User: The target is ferredoxin-1 from Vibrio, an iron-sulfur electron carrier, and the binder is an antibody Fv.

Target: MIHTVQIVPGDVQFEVTSGQTILSAVMSQNIAWPNRCRVGACGACLGKILQGDVSYDLEPVLSERERLEGWVFACLATPQSDIVLTLEG

Starting design: VH: QVQLQQSGPGLVKPSQTLSLTCGISGDSIANSINIVNWLRQSPSRGLEWLGRTVVYETPFNDYAVSMKSRITINPDTSRNQFSLQLNSVTPEDTAVYYCARLGNDEESGRFGILGVWGRGTLVTVSS VL: QSVLTQPPSASGTPGQRVTISCSGSSSNIGRQGVNWYQQVPGKPPKLLIYYNDRRASGVSDRFSGSKSGTSASLAISGLQSEDEADYYCEALDYSTSEEVFGGGTKLTVL

What is the site like?

Reply: It is mostly loops, centred on the stretch from Trp33 to Ala44, which mixes nonpolar residues with the positively charged Arg36 and Arg38. Val61, Glu66, Phe73 and Leu87 lie alongside. All structures and outcomes here come from computation, not experiment.

Binder residues carry H: or L: for the heavy or light chain, and target residues have no prefix. Numbering is sequential along each chain, not by an antibody scheme.

User: In the first trial, what do H:V54Y, H:F111M and L:S97Q do to affinity?

Reply: They lower predicted affinity sharply. Originally, H:Val54 touches Cys37, H:Phe111 lies against Ala41 and Cys42, and L:Ser97 hydrogen-bonds to Trp33 and Asn35. The variant cannot be placed reliably, and no single mutation can be blamed. The starting design remains the current lead.

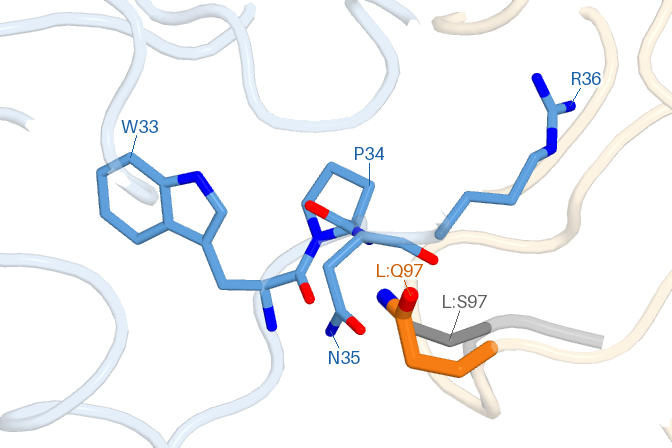
L:S97Q overlaid on the earlier pose near Trp33, Pro34, Asn35 and Arg36, with the old side chain gray, the new one orange and target residues blue. In every panel, a dashed line is a polar contact in that particular model; the text counts only contacts that most of the models share.

User: Is L:S97D alone worse at binding than the current lead?

Reply: Yes, it is predicted to be worse. Its pose is uncertain, but serine can donate a hydrogen bond to the target backbone and aspartate cannot, which may explain the loss.

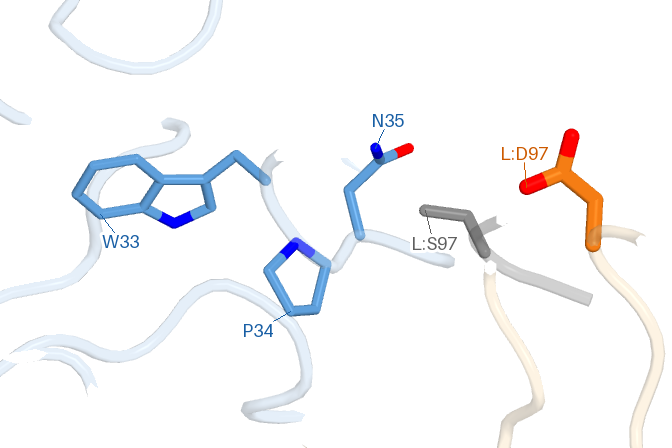
L:S97D beside Trp33, Pro34 and Asn35.

User: Does L:L92E retain, exceed or fall short of the current lead's binding?

Reply: It falls far short in the prediction. L:Leu92 rests against Ala44, and the glutamate variant has no dependable pose. Burying a charge at this nonpolar contact is probably costly.

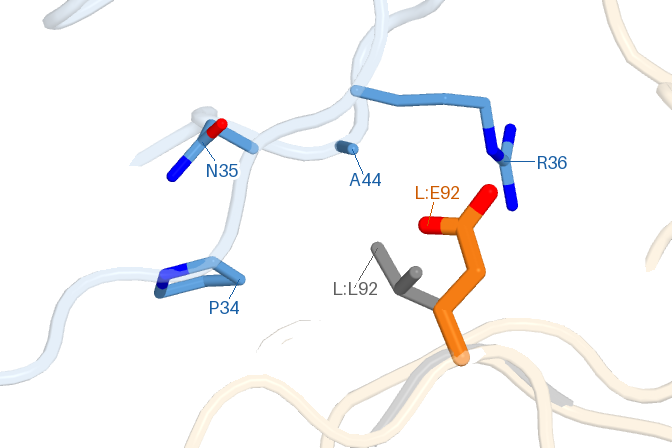
L:L92E overlaid on the earlier pose, near Pro34, Arg36 and Ala44.

User: Would H:V54Y, L:Y94W and L:S97Q hurt the binder's grip?

Reply: Yes, they are expected to weaken it. H:Tyr54 reaches Arg36 as well as Cys37, and L:Trp94 keeps Pro34, but L:Gln97 loses serine's hydrogen bonds. The binder shifts, giving up other contacts with Arg36 and Cys37, perhaps because the larger side chains crowd this loop.

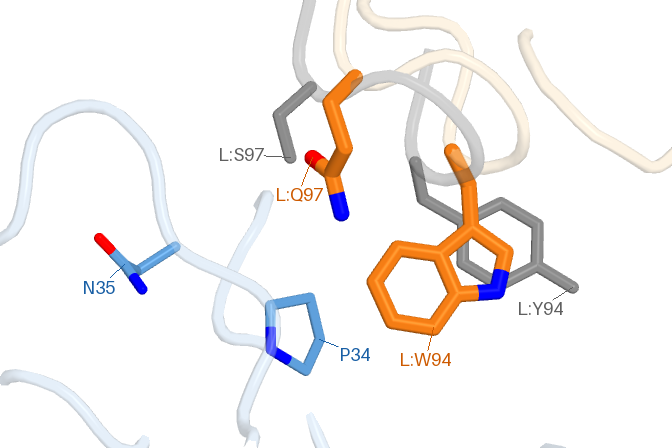
L:S97Q and L:Y94W near Pro34 and Asn35, with the old binder overlaid on the new pose.

User: Does the H:E106P variant gain or lose affinity?

Reply: It gains predicted affinity and becomes the current lead. Neither residue touches the target consistently, so contacts do not explain this. Proline may stiffen CDR-H3 in a useful shape, or removing the charge may help.

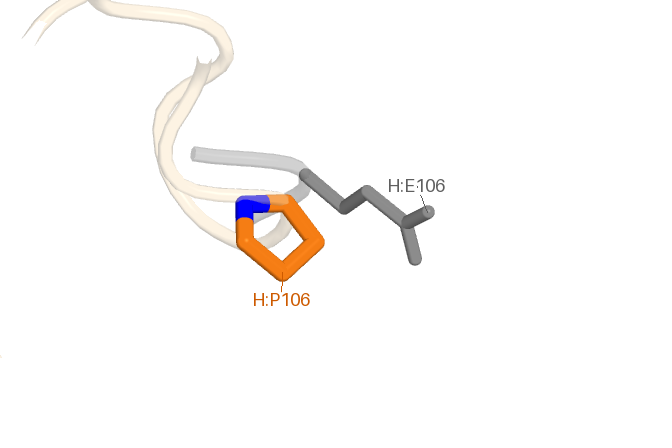
H:E106P, with no target residue close enough to draw.

User: Tell me what H:F111M alone does to affinity.

Reply: It leaves predicted affinity about unchanged and is not kept. Methionine preserves the packing and backbone hydrogen bond with Ala41, though it lets go of Cys42, and contacts elsewhere with Arg36 and Leu87 lapse. The aromatic ring appears dispensable.

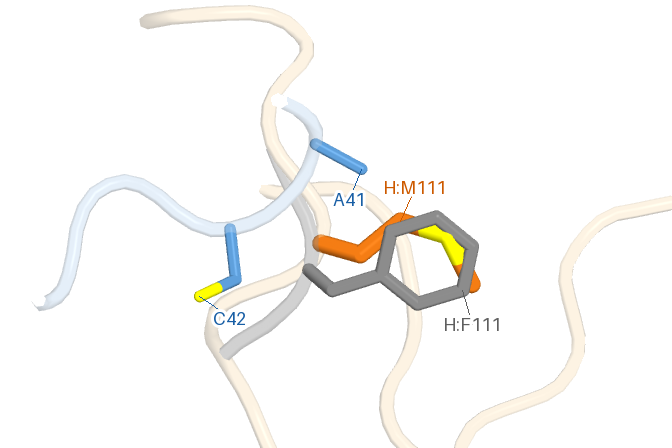
H:F111M beside Ala41 and Cys42.

User: Is the variant with H:F60Y, H:R110Y and L:Y94S a worse binder?

Reply: Yes, it is computed to be far worse. H:Arg110 lies against Ala41, Cys42, Val61 and Phe73, hydrogen-bonds to the Val61 backbone and forms a salt bridge with Glu66. Tyrosine keeps none of this, and H:Phe111 loses its bond to Ala41. Those losses probably outweigh H:Tyr60's new hydrogen bonds to Arg36 and Arg38. L:Ser94 still touches Pro34.

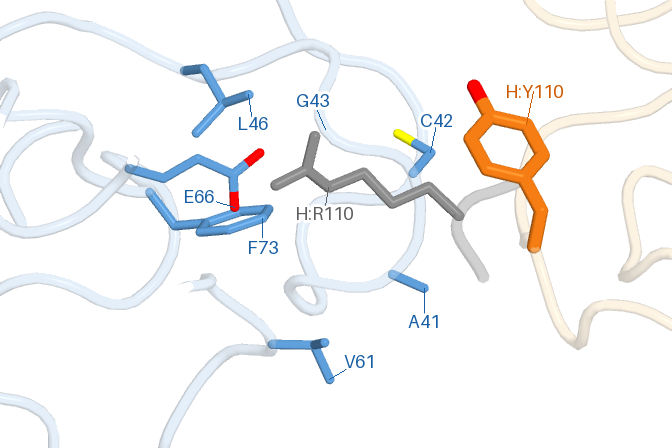
H:R110Y with Ala41, Cys42, Val61, Glu66 and Phe73.

User: Do H:R52Y, H:R110L and H:F111R together match, exceed or fall short of the current lead?

Reply: They fall short in modelled binding. H:Leu110 makes no lasting contact, but H:Arg111 takes over the bonds to Val61 and Glu66, possibly softening the loss. H:Tyr52 bonds to the backbone of Arg36 and Cys37, while the binder moves and the salt bridge from H:Asp62 to Arg38 breaks.

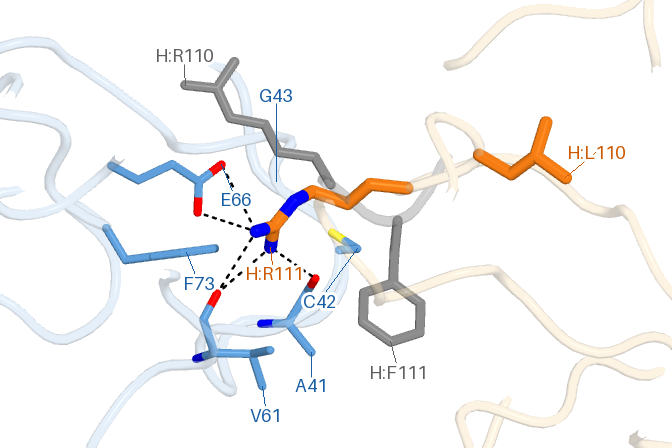
H:F111R and H:R110L near Ala41, Val61 and Glu66, with the old binder overlaid on the new pose.

User: Would H:G109S, H:F111W and L:Y94D loosen the grip?

Reply: Yes, predicted binding weakens. H:Trp111 loses the hold on Ala41 and Cys42 and only grazes Arg36, suggesting it is too bulky. H:Ser109, like the glycine, hardly meets the target, and L:Asp94 keeps Pro34 but not Leu87. Their effects cannot be separated.

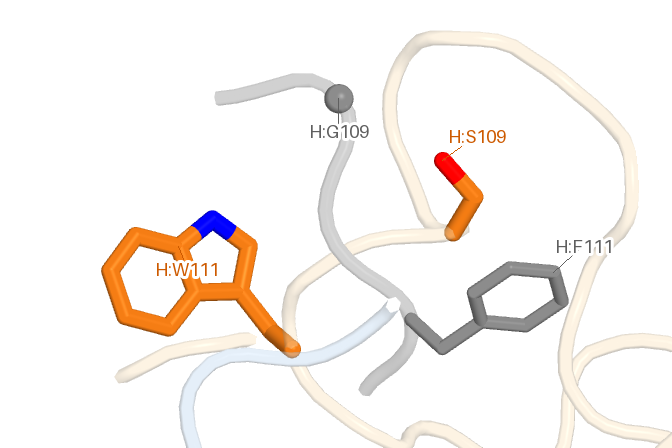
H:F111W and H:G109S, with the old binder overlaid on the new pose and no target residue close enough to draw.

User: Is affinity gained or lost with H:I33L, H:R110E and H:F111Y?

Reply: A large loss is predicted, with no trustworthy pose. The original residues touch Val39, Ala41 and the patch around Glu66. Placing glutamate where arginine pairs with Glu66 could cause repulsion, though this trial does not isolate it.

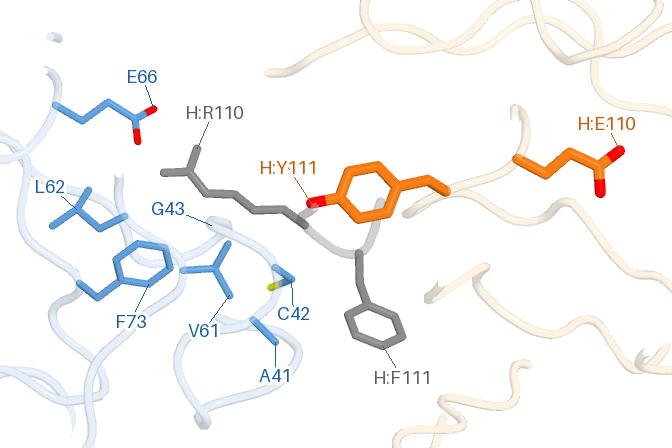
H:R110E and H:F111Y overlaid on the earlier pose, near Ala41, Val61 and Glu66.

User: What does H:L102F do to affinity?

Reply: It lowers predicted affinity. Phenylalanine rests on Arg36 as leucine does, and L:Glu90 gains a salt bridge there, but H:Arg110 leaves Ala41 and L:Arg31 leaves Leu87. In this setting, the ring may disturb its surroundings.

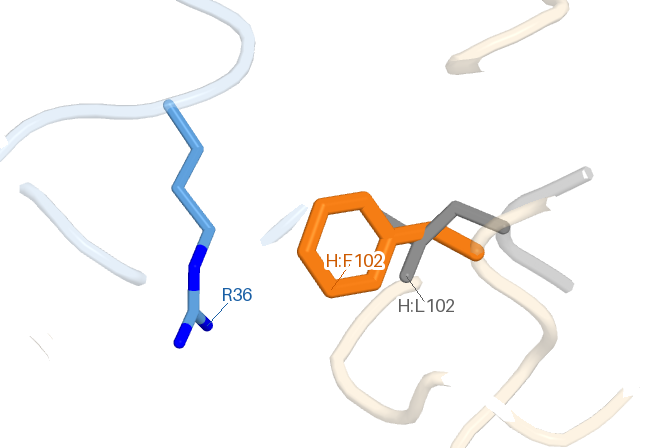
H:L102F beside Arg36.

User: Is H:L102D worse than the current lead?

Reply: Yes, its computed binding is worse. Despite its opposite charge, aspartate only brushes Arg36, so leucine's packing goes with no salt bridge in return.

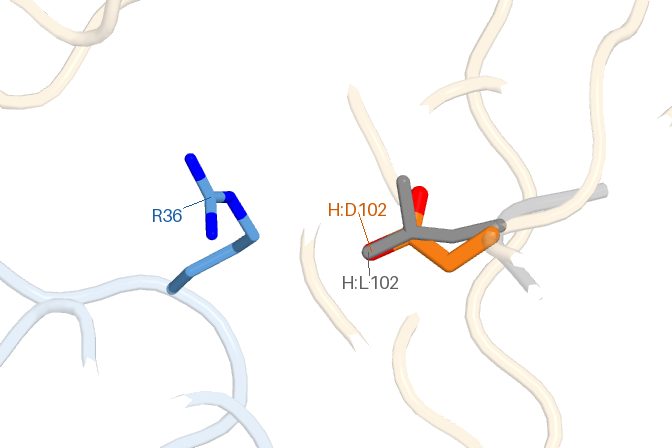
H:L102D beside Arg36.

User: With H:R52E, H:Y56I and L:Y94F, is binding retained, exceeded or reduced?

Reply: It is predicted to be reduced. H:Glu52 adds a salt bridge to Arg36, H:Ile56 keeps Val39, and L:Phe94 keeps Pro34 but loses Leu87. These contacts do not clearly explain the decline.

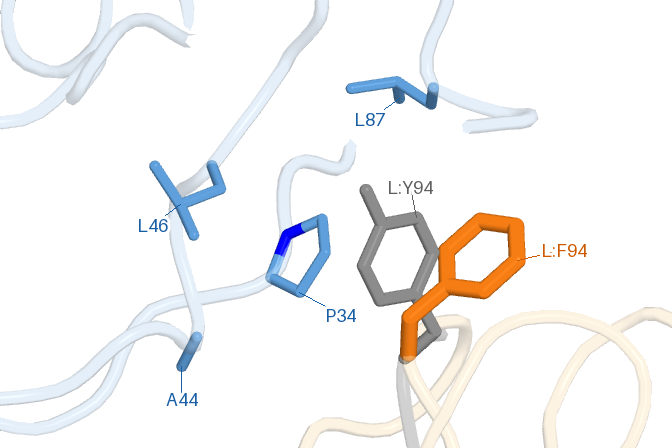
L:Y94F with Pro34, Ala44, Leu46 and Leu87.

User: Would H:I33L, H:F60Y and L:L92E hurt binding?

Reply: Yes, severely, according to the prediction. H:Leu33 keeps Val39, and H:Tyr60 adds hydrogen bonds along Arg36 to Arg38. L:Glu92 trades Ala44 packing for a salt bridge with Arg36, while L:Ser97 loses its bond to the Asn35 backbone. L:L92E is the likeliest cause, since it also fares badly alone.

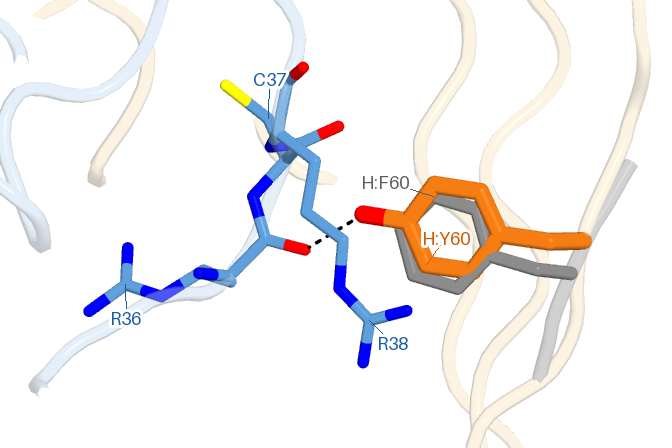
H:F60Y beside Arg36, Cys37 and Arg38.

User: Does the variant with H:S108L, H:G109K and H:R110K gain or lose affinity?

Reply: It loses a great deal of predicted affinity, and its placement is unresolved. H:Ser108 and H:Gly109 only skim Val61, and larger residues may not fit. Lysine keeps the charge of H:Arg110 but lacks its flat, hydrogen-bonding guanidinium group, which could also matter.

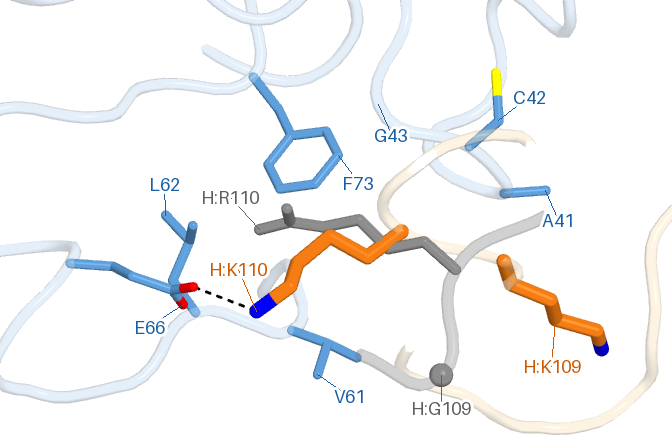
H:R110K and H:G109K overlaid on the earlier pose, near Val61, Glu66 and Phe73.

User: Tell me what H:L102F, H:F111M and H:I113F do to affinity.

Reply: They raise predicted affinity, and all three join H:E106P in the current lead. H:Phe102 keeps Arg36 and H:Met111 keeps Ala41. H:Gly112 gains a backbone hydrogen bond to Arg36, and H:Ile33 and H:Val54 add packing, while some other contacts with Cys37 and Ala41 go.

Separately, H:L102F is unfavorable and H:F111M neutral. H:Phe113, like the isoleucine, has no steady contact, so it may reshape the loop from within, or the mutations may work only together.

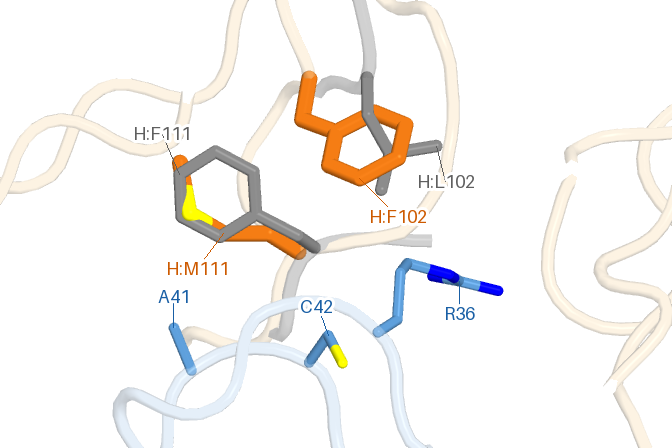
H:F111M and H:L102F with Arg36, Ala41 and Cys42.

User: Is the variant with H:I33Y, H:F60I and L:Y94S worse than the current lead?

Reply: No, it is predicted to bind better and becomes the current lead. H:Tyr33 spans Ala41 and Val61, where isoleucine touches Val39 and Ala41. H:Ile60 sits more loosely by Arg38 than phenylalanine, L:Ser94 keeps Pro34, and L:Ser97 regains hydrogen bonds to Asn35. The smaller side chains may let the loop settle, but no mutation can take sole credit.

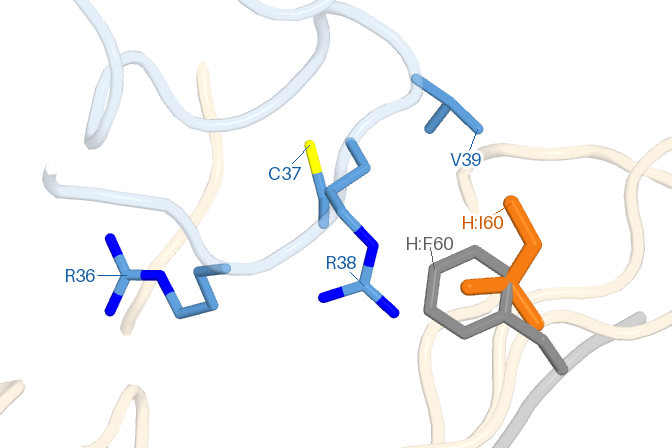
H:F60I with Arg36, Cys37, Arg38 and Val39.

User: Do H:Y56L, L:R31E and L:S97D retain, exceed or fall short of that binding?

Reply: They fall far short in the prediction and are dropped. H:Tyr56 normally touches Val39 and Leu58, L:Arg31 bonds to the Leu87 backbone, and L:Ser97 bonds to Asn35. No reliable pose emerges, but the acidic replacements plausibly remove useful hydrogen-bond donors.

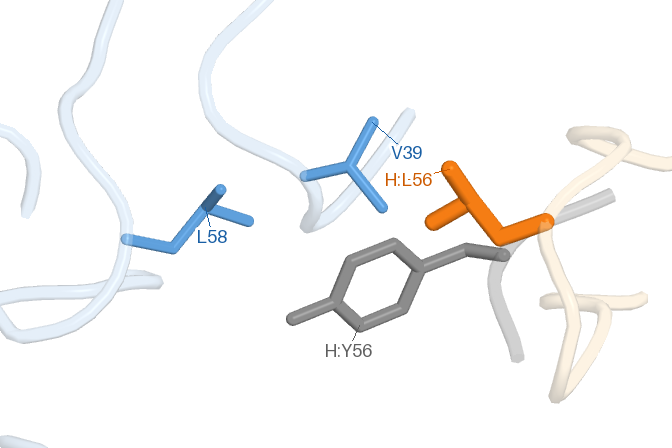
H:Y56L overlaid on the earlier pose, beside Val39 and Leu58.

User: Which design comes out best overall?

Reply: The one carrying H:I33Y, H:F60I, H:L102F, H:E106P, H:F111M, H:I113F and L:Y94S. It is predicted to bind far better than the start, with a confidently modelled interface.

Final design: VH: QVQLQQSGPGLVKPSQTLSLTCGISGDSIANSYNIVNWLRQSPSRGLEWLGRTVVYETPINDYAVSMKSRITINPDTSRNQFSLQLNSVTPEDTAVYYCARFGNDPESGRMGFLGVWGRGTLVTVSS VL: QSVLTQPPSASGTPGQRVTISCSGSSSNIGRQGVNWYQQVPGKPPKLLIYYNDRRASGVSDRFSGSKSGTSASLAISGLQSEDEADYYCEALDSSTSEEVFGGGTKLTVL

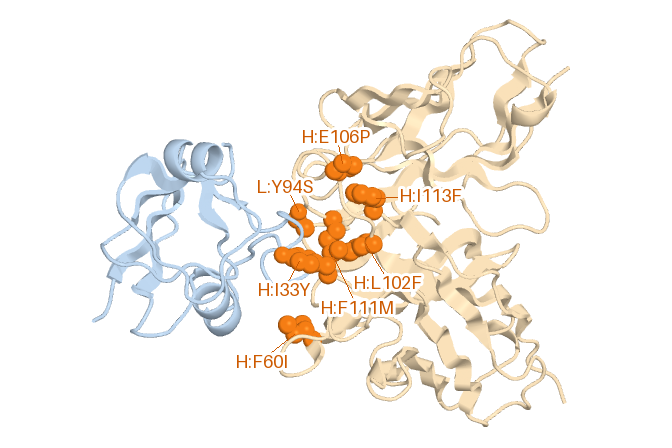
The whole final complex, with the target pale blue, the binder pale orange and side chains that differ from the start as orange spheres.

User: What does this target want from a binder?

Reply: The predictions favor H:Arg110 reaching Val61, Phe73 and Glu66. Every variant replacing it does worse, though each carries other mutations. Beside it, H:Met111 or phenylalanine preserves the backbone bond to Ala41.

They also favor H:Asp62 and L:Glu99 pairing with Arg38 and Arg36, the small donor L:Ser97 at Asn35, and L:Arg31 at Leu87. Nonpolar or aromatic packing comes from H:Tyr33, H:Val54, H:Tyr56, H:Phe102 and L:Leu92, while H:Pro106 helps without steady contact.

They disfavor acidic replacements for L:Leu92, L:Ser97 or H:Leu102, despite the nearby Arg36, and combinations that put glutamine in place of L:Ser97. Extra hydrogen bonds or salt bridges do not ensure better predicted binding, and a mutation that loses alone, such as H:L102F, can belong to a favorable combination.